Client: The target is a heavy-metal-associated domain-containing protein from a Bacteroidota bacterium, and the binder is a nanobody. Each chain is numbered sequentially, not by an antibody scheme.
Target sequence: MRAYIIAALFGGTGLWAQLDTIRVKSANIVCQTCRRTIIRGLSTQKGIRHVEVNVAQKTIQVVYRPDKTNPDRIRQAIARLGYDADEVPRDPAAFERLPACCKRPEAHEVGP
Starting nanobody, the first incumbent: QVQLQESGGGLVQAGGSLRLSCAASGQTSSIDDMGWFRQAPGKEREFVALIDLVDGITYYADSVQGRFTISRDNAETTVYLQMNSLKPEDTAVYYCAAADEDYGGNFRDADYWGQGTQVTVSS

Predicted structure:
């Protein structure tokens, strides 16, 4: 989804801001605490406007300003919080610092 | 309703320290998050630090990581921002923000905001 913020500046060139959306899969999202951690942690990133987390589908939807950030930075930010982000593996140290409910073994979908 | 009152701002030399306080009053039992934003002249308001009052986890902007510490006083619903190793680029109006569990998907949309306190760091 693309949305435009149009700033009309009197006497100068207008500055155009647009919003883009990325949807990230994260297999180790298992509880509402995971949702809270991801939403709060992404608040530290420039250009992020809105974050939704679907715990059942294990997805993170991020609305962002592409002039301030990009999908690769967003995935890295999620990984630094301790959550897998598409092909970017989570930071193990950050994962270990998560609350116990976020580290349960059933969070891993991969079997033999 | 929740009211937020910041204090502790002022003028300090580069390399110095300041401690900001934000006292919350009113119906504070529903507040799940408290934190700090800052805005320098001509710049967008930017996130500084957040403490999740439910689980105690803290979050920091990259620009302040390792220099600033957010903490809380459970007895009075007060949060603090200890600012060490201050730089001229830390000069801004610092705003306290608070949200209950119903806020949207970004803390910058917090329900309650203080009036701001000026921090000026001279070289």
């Amino acid at each position: 989804m693309r949305a435009y913020i149009i700033a009309a500046l009197f006497g100068g060139t207008g500055l155009w801001a647009q919003l883009d959306t990325i949807r990230v899969k994260s297999a180790n999202i298992v509880c509402q605490t995971c949702r809270r951690t991801i939403i709060r942690g992404l608040s530290t990133q420039k250009g992020i406007r809105h974050v939704e987390v679907n715990v059942a589908q294990k997805t993170i939807q991020v609305v962002y300003r592409p002039d301030k950030t990009n999908p690769d930075r967003i995935r890295q930010a999620i990984a630094r919080l301790g959550y897998d982000a598409d092909e970017v593996p989570r930071d193990p140290a950050a994962f270990e610092r998560l609350p116990a409910c976020c580290k349960r073994p059933e969070a891993h979908e991969v079997g033999p | 309703q929740v009211q937020l009152q910041e204090s502790g701002g002022g003028l300090v030399q580069a390399g110095g320290s300041l401690r900001l306080s934000c006292a919350a009053s009113g119906q504070t039992s529903s507040i799940d998050d408290m934190g700090w934003f800052r805005q320098a002249p001509g710049k967008e308001r930017e996130f500084v630090a957040l403490i999740d009052l439910v689980d105690g986890i803290t979050y920091y902007a990259d620009s302040v990581q390792g220099r600033f510490t957010i903490s809380r006083d459970n007895a009075e619903t007060t949060v603090y921002l200890q600012m060490n190793s201050l730089k001229p680029e830390d000069t801004a109006v610092y705003y306290c923000a608070a949200a209950d569990e119903d806020y949207g998907g970004n803390f910058r949309d917090a329900d309650y905001w203080g009036q701001g306190t000026q921090v000026t760091v001279s070289s």
Structures and binding outcomes alike come from computation; nothing here was measured.

Client: Trial 1 is D111K, in CDR3. How would the affinity of a binder differing from the incumbent only by that change compare?

Consultant: The binder's D111 has no steady contact with the target. The predicted affinity is lower than the incumbent's, so D111 stays. With K111 the model finds no reliable placement for the binder. The change reverses a charge, but the contacts don't explain the loss.

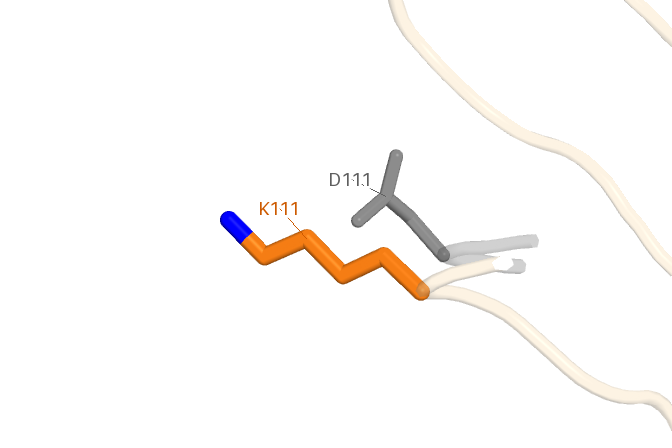
Close-up of D111K, with the old side chain in gray and the new one in orange; target residues are blue in these views, but none is close enough to be drawn here. These views use one predicted model apiece and draw its polar contacts as dashes; the text follows the consensus of the predictions, so the two can differ.

Client: Trial 2 is D32Q, in CDR1. What's the likely effect?

Consultant: D32 makes only slight contact with the target's R36 and R40. A gain in binding is predicted, and Q32 is carried forward. Yet Q32 merely grazes target R40. Losing an acid beside two arginines might be expected to hurt, so the contacts leave this gain unexplained.

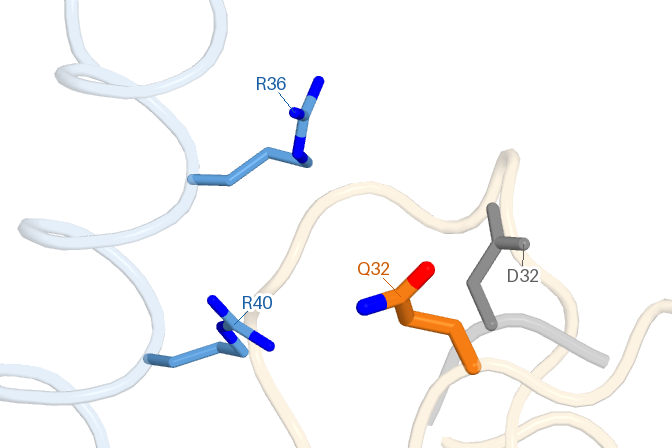
Close-up of D32Q, with target residues R36 and R40.

Client: Trial 3 is D55L, in CDR2. Where does that variant stand relative to the incumbent?

Consultant: D55 touches nothing steadily on the target. The variant is predicted to be far ahead, and L55 joins the incumbent. L55 now lies against target R36, where V54 also packs, D52 forms a salt bridge and Q32 a hydrogen bond. The binder shifts as a whole, and N106 loses its packing on target H50 and its hydrogen bond to the backbone of V51. Probably leucine's greasy side chain suits the carbon-rich stretch of the arginine, though the shift blurs the cause.

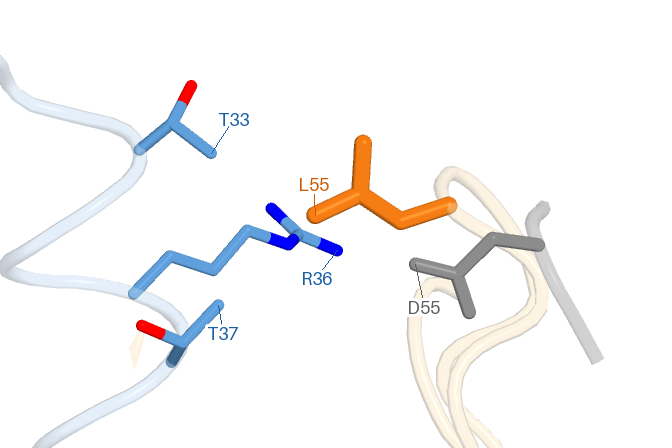
Close-up of D55L, with target residues T33, R36 and T37.

Client: Trial 4 combines L50F in CDR2 with Y103F and N106R in CDR3. How would you characterise the binding outcome?

Consultant: L50 packs against target R40, Y103 brushes the same arginine, and the N106 side chain hydrogen-bonds to the backbone of target I48. Binding is predicted to be severely impaired, so all three changes are dropped. The model no longer settles on a dependable pose. R106 may bring unwelcome positive charge near target R49, but the trial can't say which change does the damage.

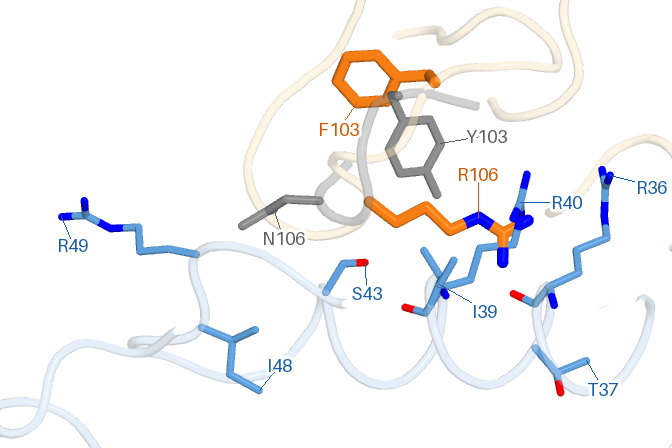
Close-up of N106R and Y103F, the variant laid onto the earlier design's pose, with target residues including R40, S43, I48 and R49.

Client: Trial 5 is D33G in CDR1 + L55I in CDR2 + F107W in CDR3. Would this variant outcompete the incumbent for the target?

Consultant: D33 forms a salt bridge with target R40, L55 packs on R36, and F107 lightly touches S43. Plausibly it would lose, and by a wide margin in the predictions; the incumbent stands. No trustworthy pose emerges. G33 has no charge to offer R40, a likely contributor, but the three changes aren't separated.

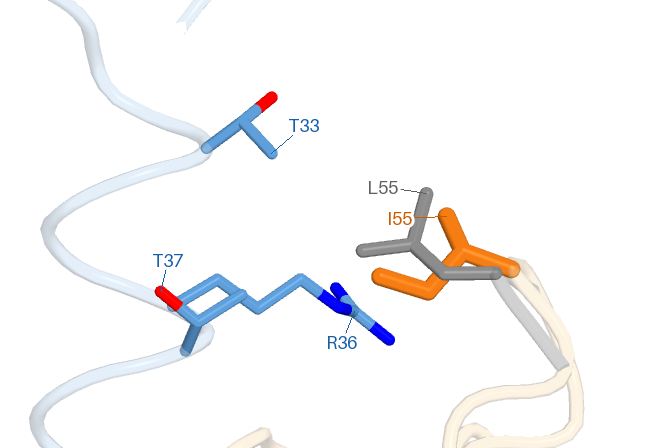
Close-up of L55I, the variant laid onto the earlier design's pose, with target residues T33, R36 and T37.

Client: Trial 6 is L53F, in CDR2. Suppose someone swapped that in: an upgrade for binding?

Consultant: L53 has no lasting contact with the target. Yes, a predicted upgrade, and F53 is kept. The new ring doesn't reach the target steadily either. The one recorded gain is nearby, where L55 now also packs on target T33. That may reflect an indirect effect of the larger side chain, but it is thin evidence.

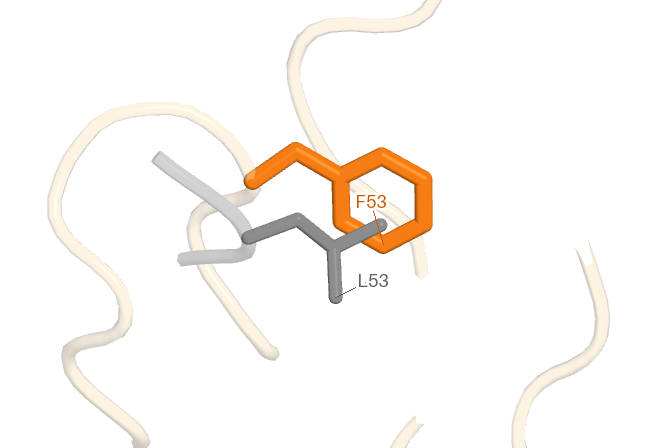
Close-up of L53F; no target residue is close enough to be drawn.

Client: Trial 7 is D100G, in CDR3. How would its affinity compare with the incumbent's?

Consultant: D100 isn't in steady contact with the target. The modelled affinity is lower, so D100 remains. G100 makes no steady contact either, and nothing at the interface accounts for the drop.

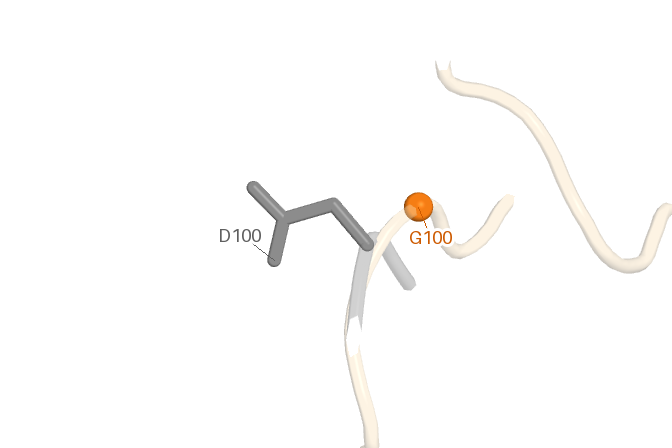
Close-up of D100G; no target residue is close enough to be drawn.

Client: Trial 8 is Q32Y, returning to CDR1. What's the likely effect?

Consultant: Q32 now hydrogen-bonds to target R36. A large loss in binding is predicted, and Q32 stays. The model can't place the Y32 variant with confidence. Tyrosine is much bulkier than glutamine, so it may not fit where Q32 meets the arginine.

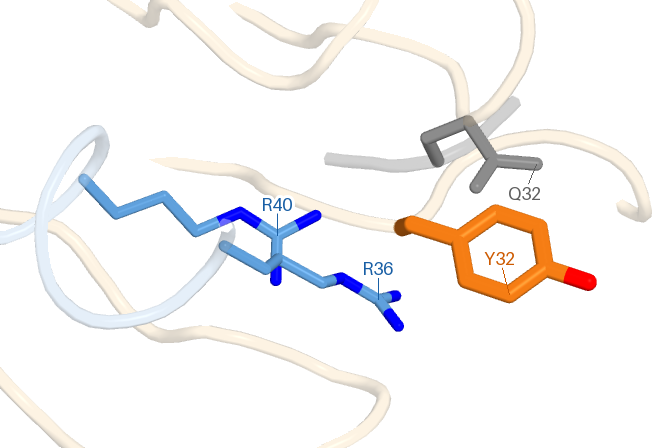
Close-up of Q32Y, with target residues R36 and R40.

Client: Trial 9 is Q32D in CDR1 + N106R + D109E in CDR3. Where does it stand relative to the incumbent?

Consultant: Q32 has its hydrogen bond to target R36. N106 packs on and hydrogen-bonds to S43, and its side chain also bonds to the backbone of I48. D109 only skims R49. The variant is predicted to fall far behind, so none of the three is adopted. Its pose is unreliable. Arginine at 106 again puts positive charge near target R49, a possible cause that this trial doesn't isolate.

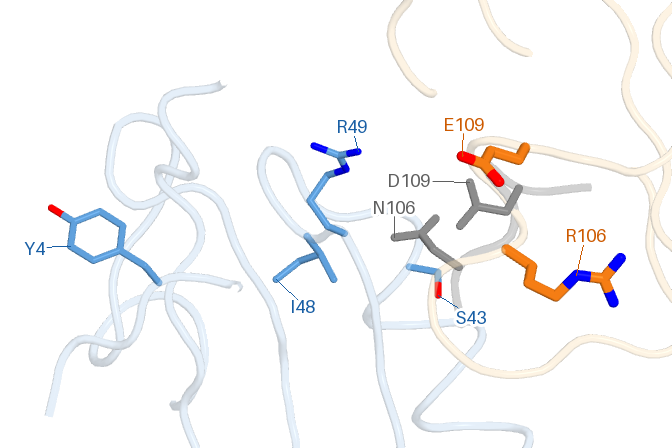
Close-up of N106R and D109E, with target residues Y4, S43, I48 and R49.

Client: Trial 10 is V54D + Y59I in CDR2, with D109L in CDR3. How would you characterise the outcome?

Consultant: V54 packs on target R36, Y59 packs on R40 and G41, and D109 has a faint contact with R49. Strongly impaired binding is the prediction, and the incumbent is unchanged. The modelled pose can't be trusted. Y59I gives up an aromatic ring beside R40, which may matter, but the blame can't be divided among the three.

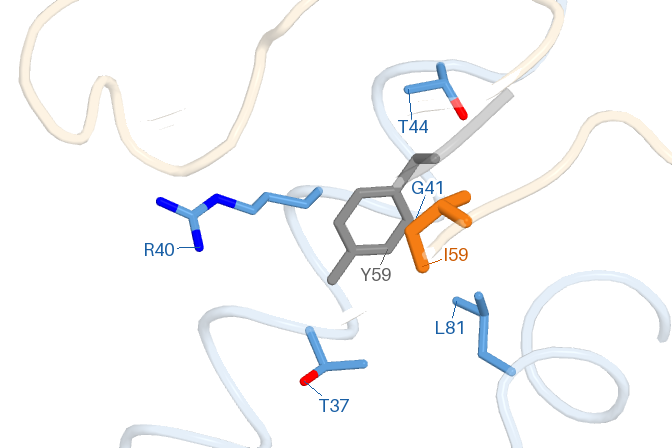
Close-up of Y59I, with target residues T37, R40, G41, T44 and L81.

Client: Trial 11 is Q32D in CDR1 + Y103S + N106F in CDR3. Would it outcompete the incumbent?

Consultant: Q32 and N106 hold the hydrogen bonds already described, to target R36, S43 and the backbone of I48. Y103 lightly meets R35 and I39. No, plausibly it would lose badly, on these predictions, and nothing is carried forward. Again there is no dependable pose. Phenylalanine's side chain can't replace the hydrogen bonds of N106, a likely handicap, though the changes came together.

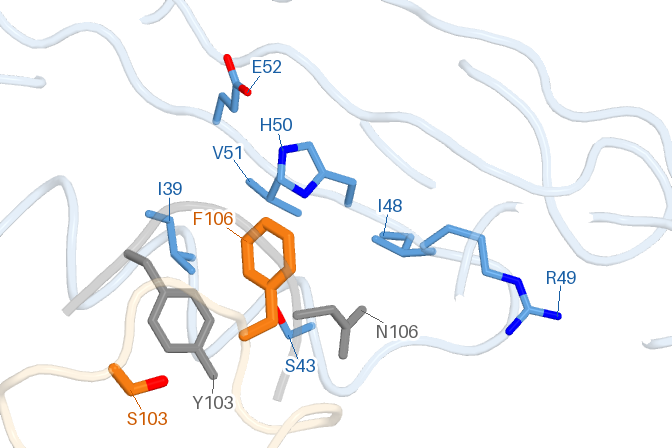
Close-up of N106F and Y103S, with target residues including S43, I48, R49, H50 and V51.

Client: Trial 12 is F107G, in CDR3. Would that be an upgrade?

Consultant: The backbone of F107 hydrogen-bonds to target S43. No, a steep predicted downgrade, and F107 stays. The model loses a confident pose. Glycine still has a backbone, but it lacks the large aromatic side chain and is more flexible, so the loop may not hold its shape.

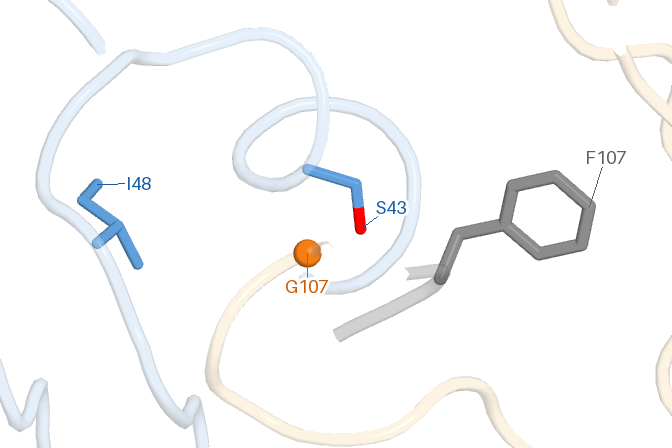
Close-up of F107G, the variant laid onto the earlier design's pose, with target residues S43 and I48.

Client: Trial 13 is L50F alone, in CDR2. How would its affinity compare?

Consultant: L50 packs on target R40. The computed affinity is far lower, so L50 is retained. No firm pose is found. Phenylalanine is also hydrophobic, so greasiness alone isn't enough here; its larger ring probably fits poorly.

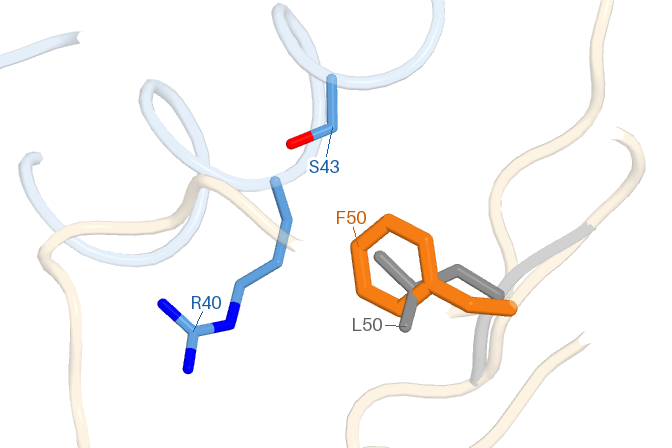
Close-up of L50F, the variant laid onto the earlier design's pose, with target residues R40 and S43.

Client: Trial 14 is D100G + D109E + D111K, all in CDR3. What's the likely effect?

Consultant: D100 and D111 have no steady target contact, and D109 barely meets R49. A gain in binding is predicted, and all three changes enter the incumbent. E109 hydrogen-bonds to target H50, N106 packs on H50, and D33 and D52 pack on R40. In exchange, L55 loses its packing on T33, D102 a salt bridge with R35, and G105 a backbone hydrogen bond with V51. Glutamate's longer side chain may help it reach H50. Still, D100G and D111K each looked worse alone in earlier incumbents, so the gain belongs to the set.

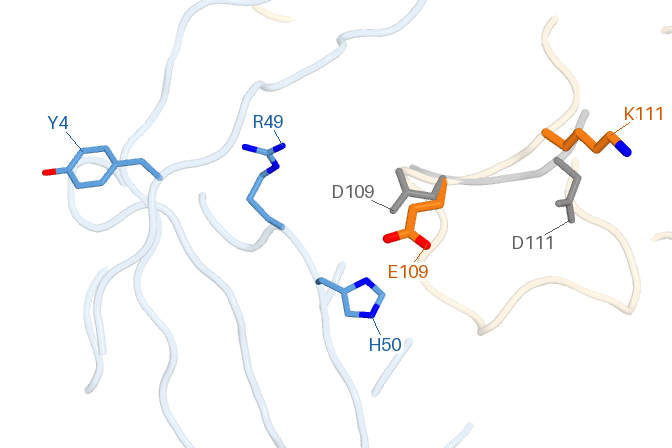
Close-up of D109E and D111K, with target residues Y4, R49 and H50.

Client: Trial 15 is G105I, in CDR3. Where does it stand relative to the incumbent?

Consultant: G105 has only light contacts with target I39, R40 and S43. The variant is predicted to be far behind, so G105 remains. The backbone of I105 gains a hydrogen bond to R40, D33 a salt bridge with R36, and L55 and Y59 pack on T33 and T44. But D52 loses both its packing and its salt bridge with R40, and I57 its packing on P99. Isoleucine's added bulk probably disturbs this close-fitting spot.

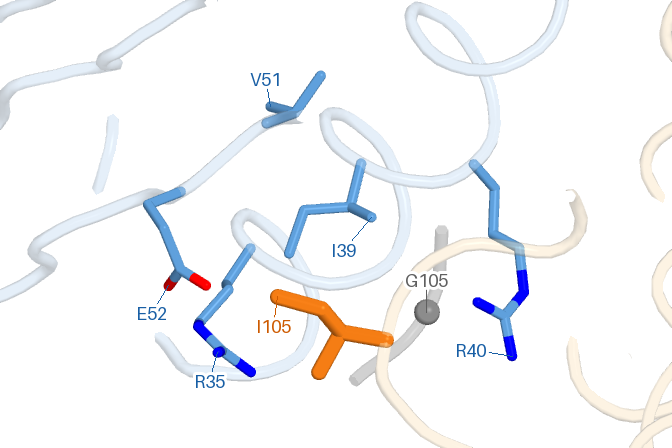
Close-up of G105I, with target residues R35, I39, R40, V51 and E52.

Client: Trial 16 is G104F + F107S + E109T, in CDR3. How would you characterise the outcome?

Consultant: G104 grazes target R35 and I39, F107 grazes S43 and T44, and E109 hydrogen-bonds to H50. Binding is predicted to be greatly impaired, and the incumbent holds. F104 just touches I39, while S107 and T109 reach nothing steadily. L55 packs on T33, but N106 loses its packing on S43 and H50 and its hydrogen bond to the backbone of V51. Threonine is shorter and uncharged, which may explain the lost H50 contact, but not how much each change costs overall.

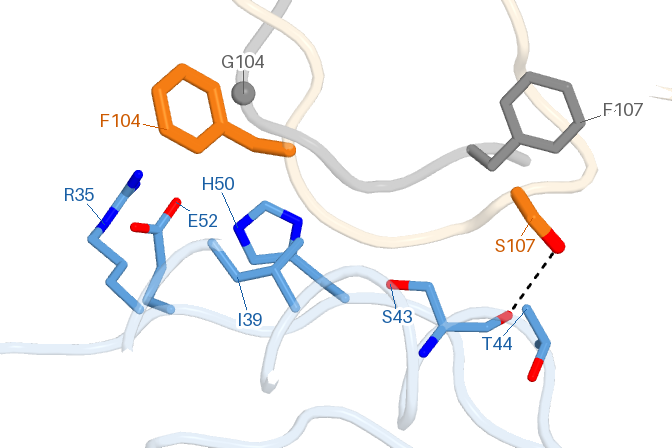
Close-up of G104F and F107S, with target residues including R35, I39, S43, T44 and H50.

Client: Which design is best overall, then?

Consultant: The incumbent from trial 14, predicted to bind far better than the start. It carries D32Q + L53F + D55L + D100G + D109E + D111K.
Best design: QVQLQESGGGLVQAGGSLRLSCAASGQTSSIQDMGWFRQAPGKEREFVALIDFVLGITYYADSVQGRFTISRDNAETTVYLQMNSLKPEDTAVYYCAAAGEDYGGNFREAKYWGQGTQVTVSS

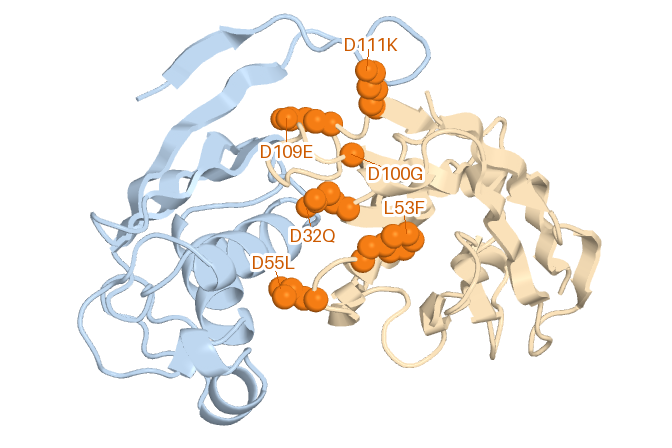
The whole final complex, target in pale blue and binder in pale orange, with the side chains that differ from the start as orange spheres.

Client: What does this target want from a binder?

Consultant: The predictions favor a binder that fits the target's arginines, chiefly R36 and R40, with both acids and snug hydrophobic side chains. D33 and D52 supply charge there, and framework E44 pairs with R65; D52 and E44 were never varied, and D33 only within a group. Acid isn't wanted everywhere: position 32 favors glutamine over aspartate or bulky tyrosine, and 55 favors leucine over aspartate. Position 50 favors leucine, not phenylalanine. V54 and Y59 also pack on the arginines, though their replacements were tested only together.

In CDR3, the predictions favor keeping F107 rather than glycine and G105 rather than bulky isoleucine. A small polar asparagine looks suitable at 106; arginine and phenylalanine fared badly there, but only in combinations. Glutamate at 109 can reach H50, though its own contribution is unproven. F53, G100 and K111 work without steady target contact, so contacts alone don't tell the whole story.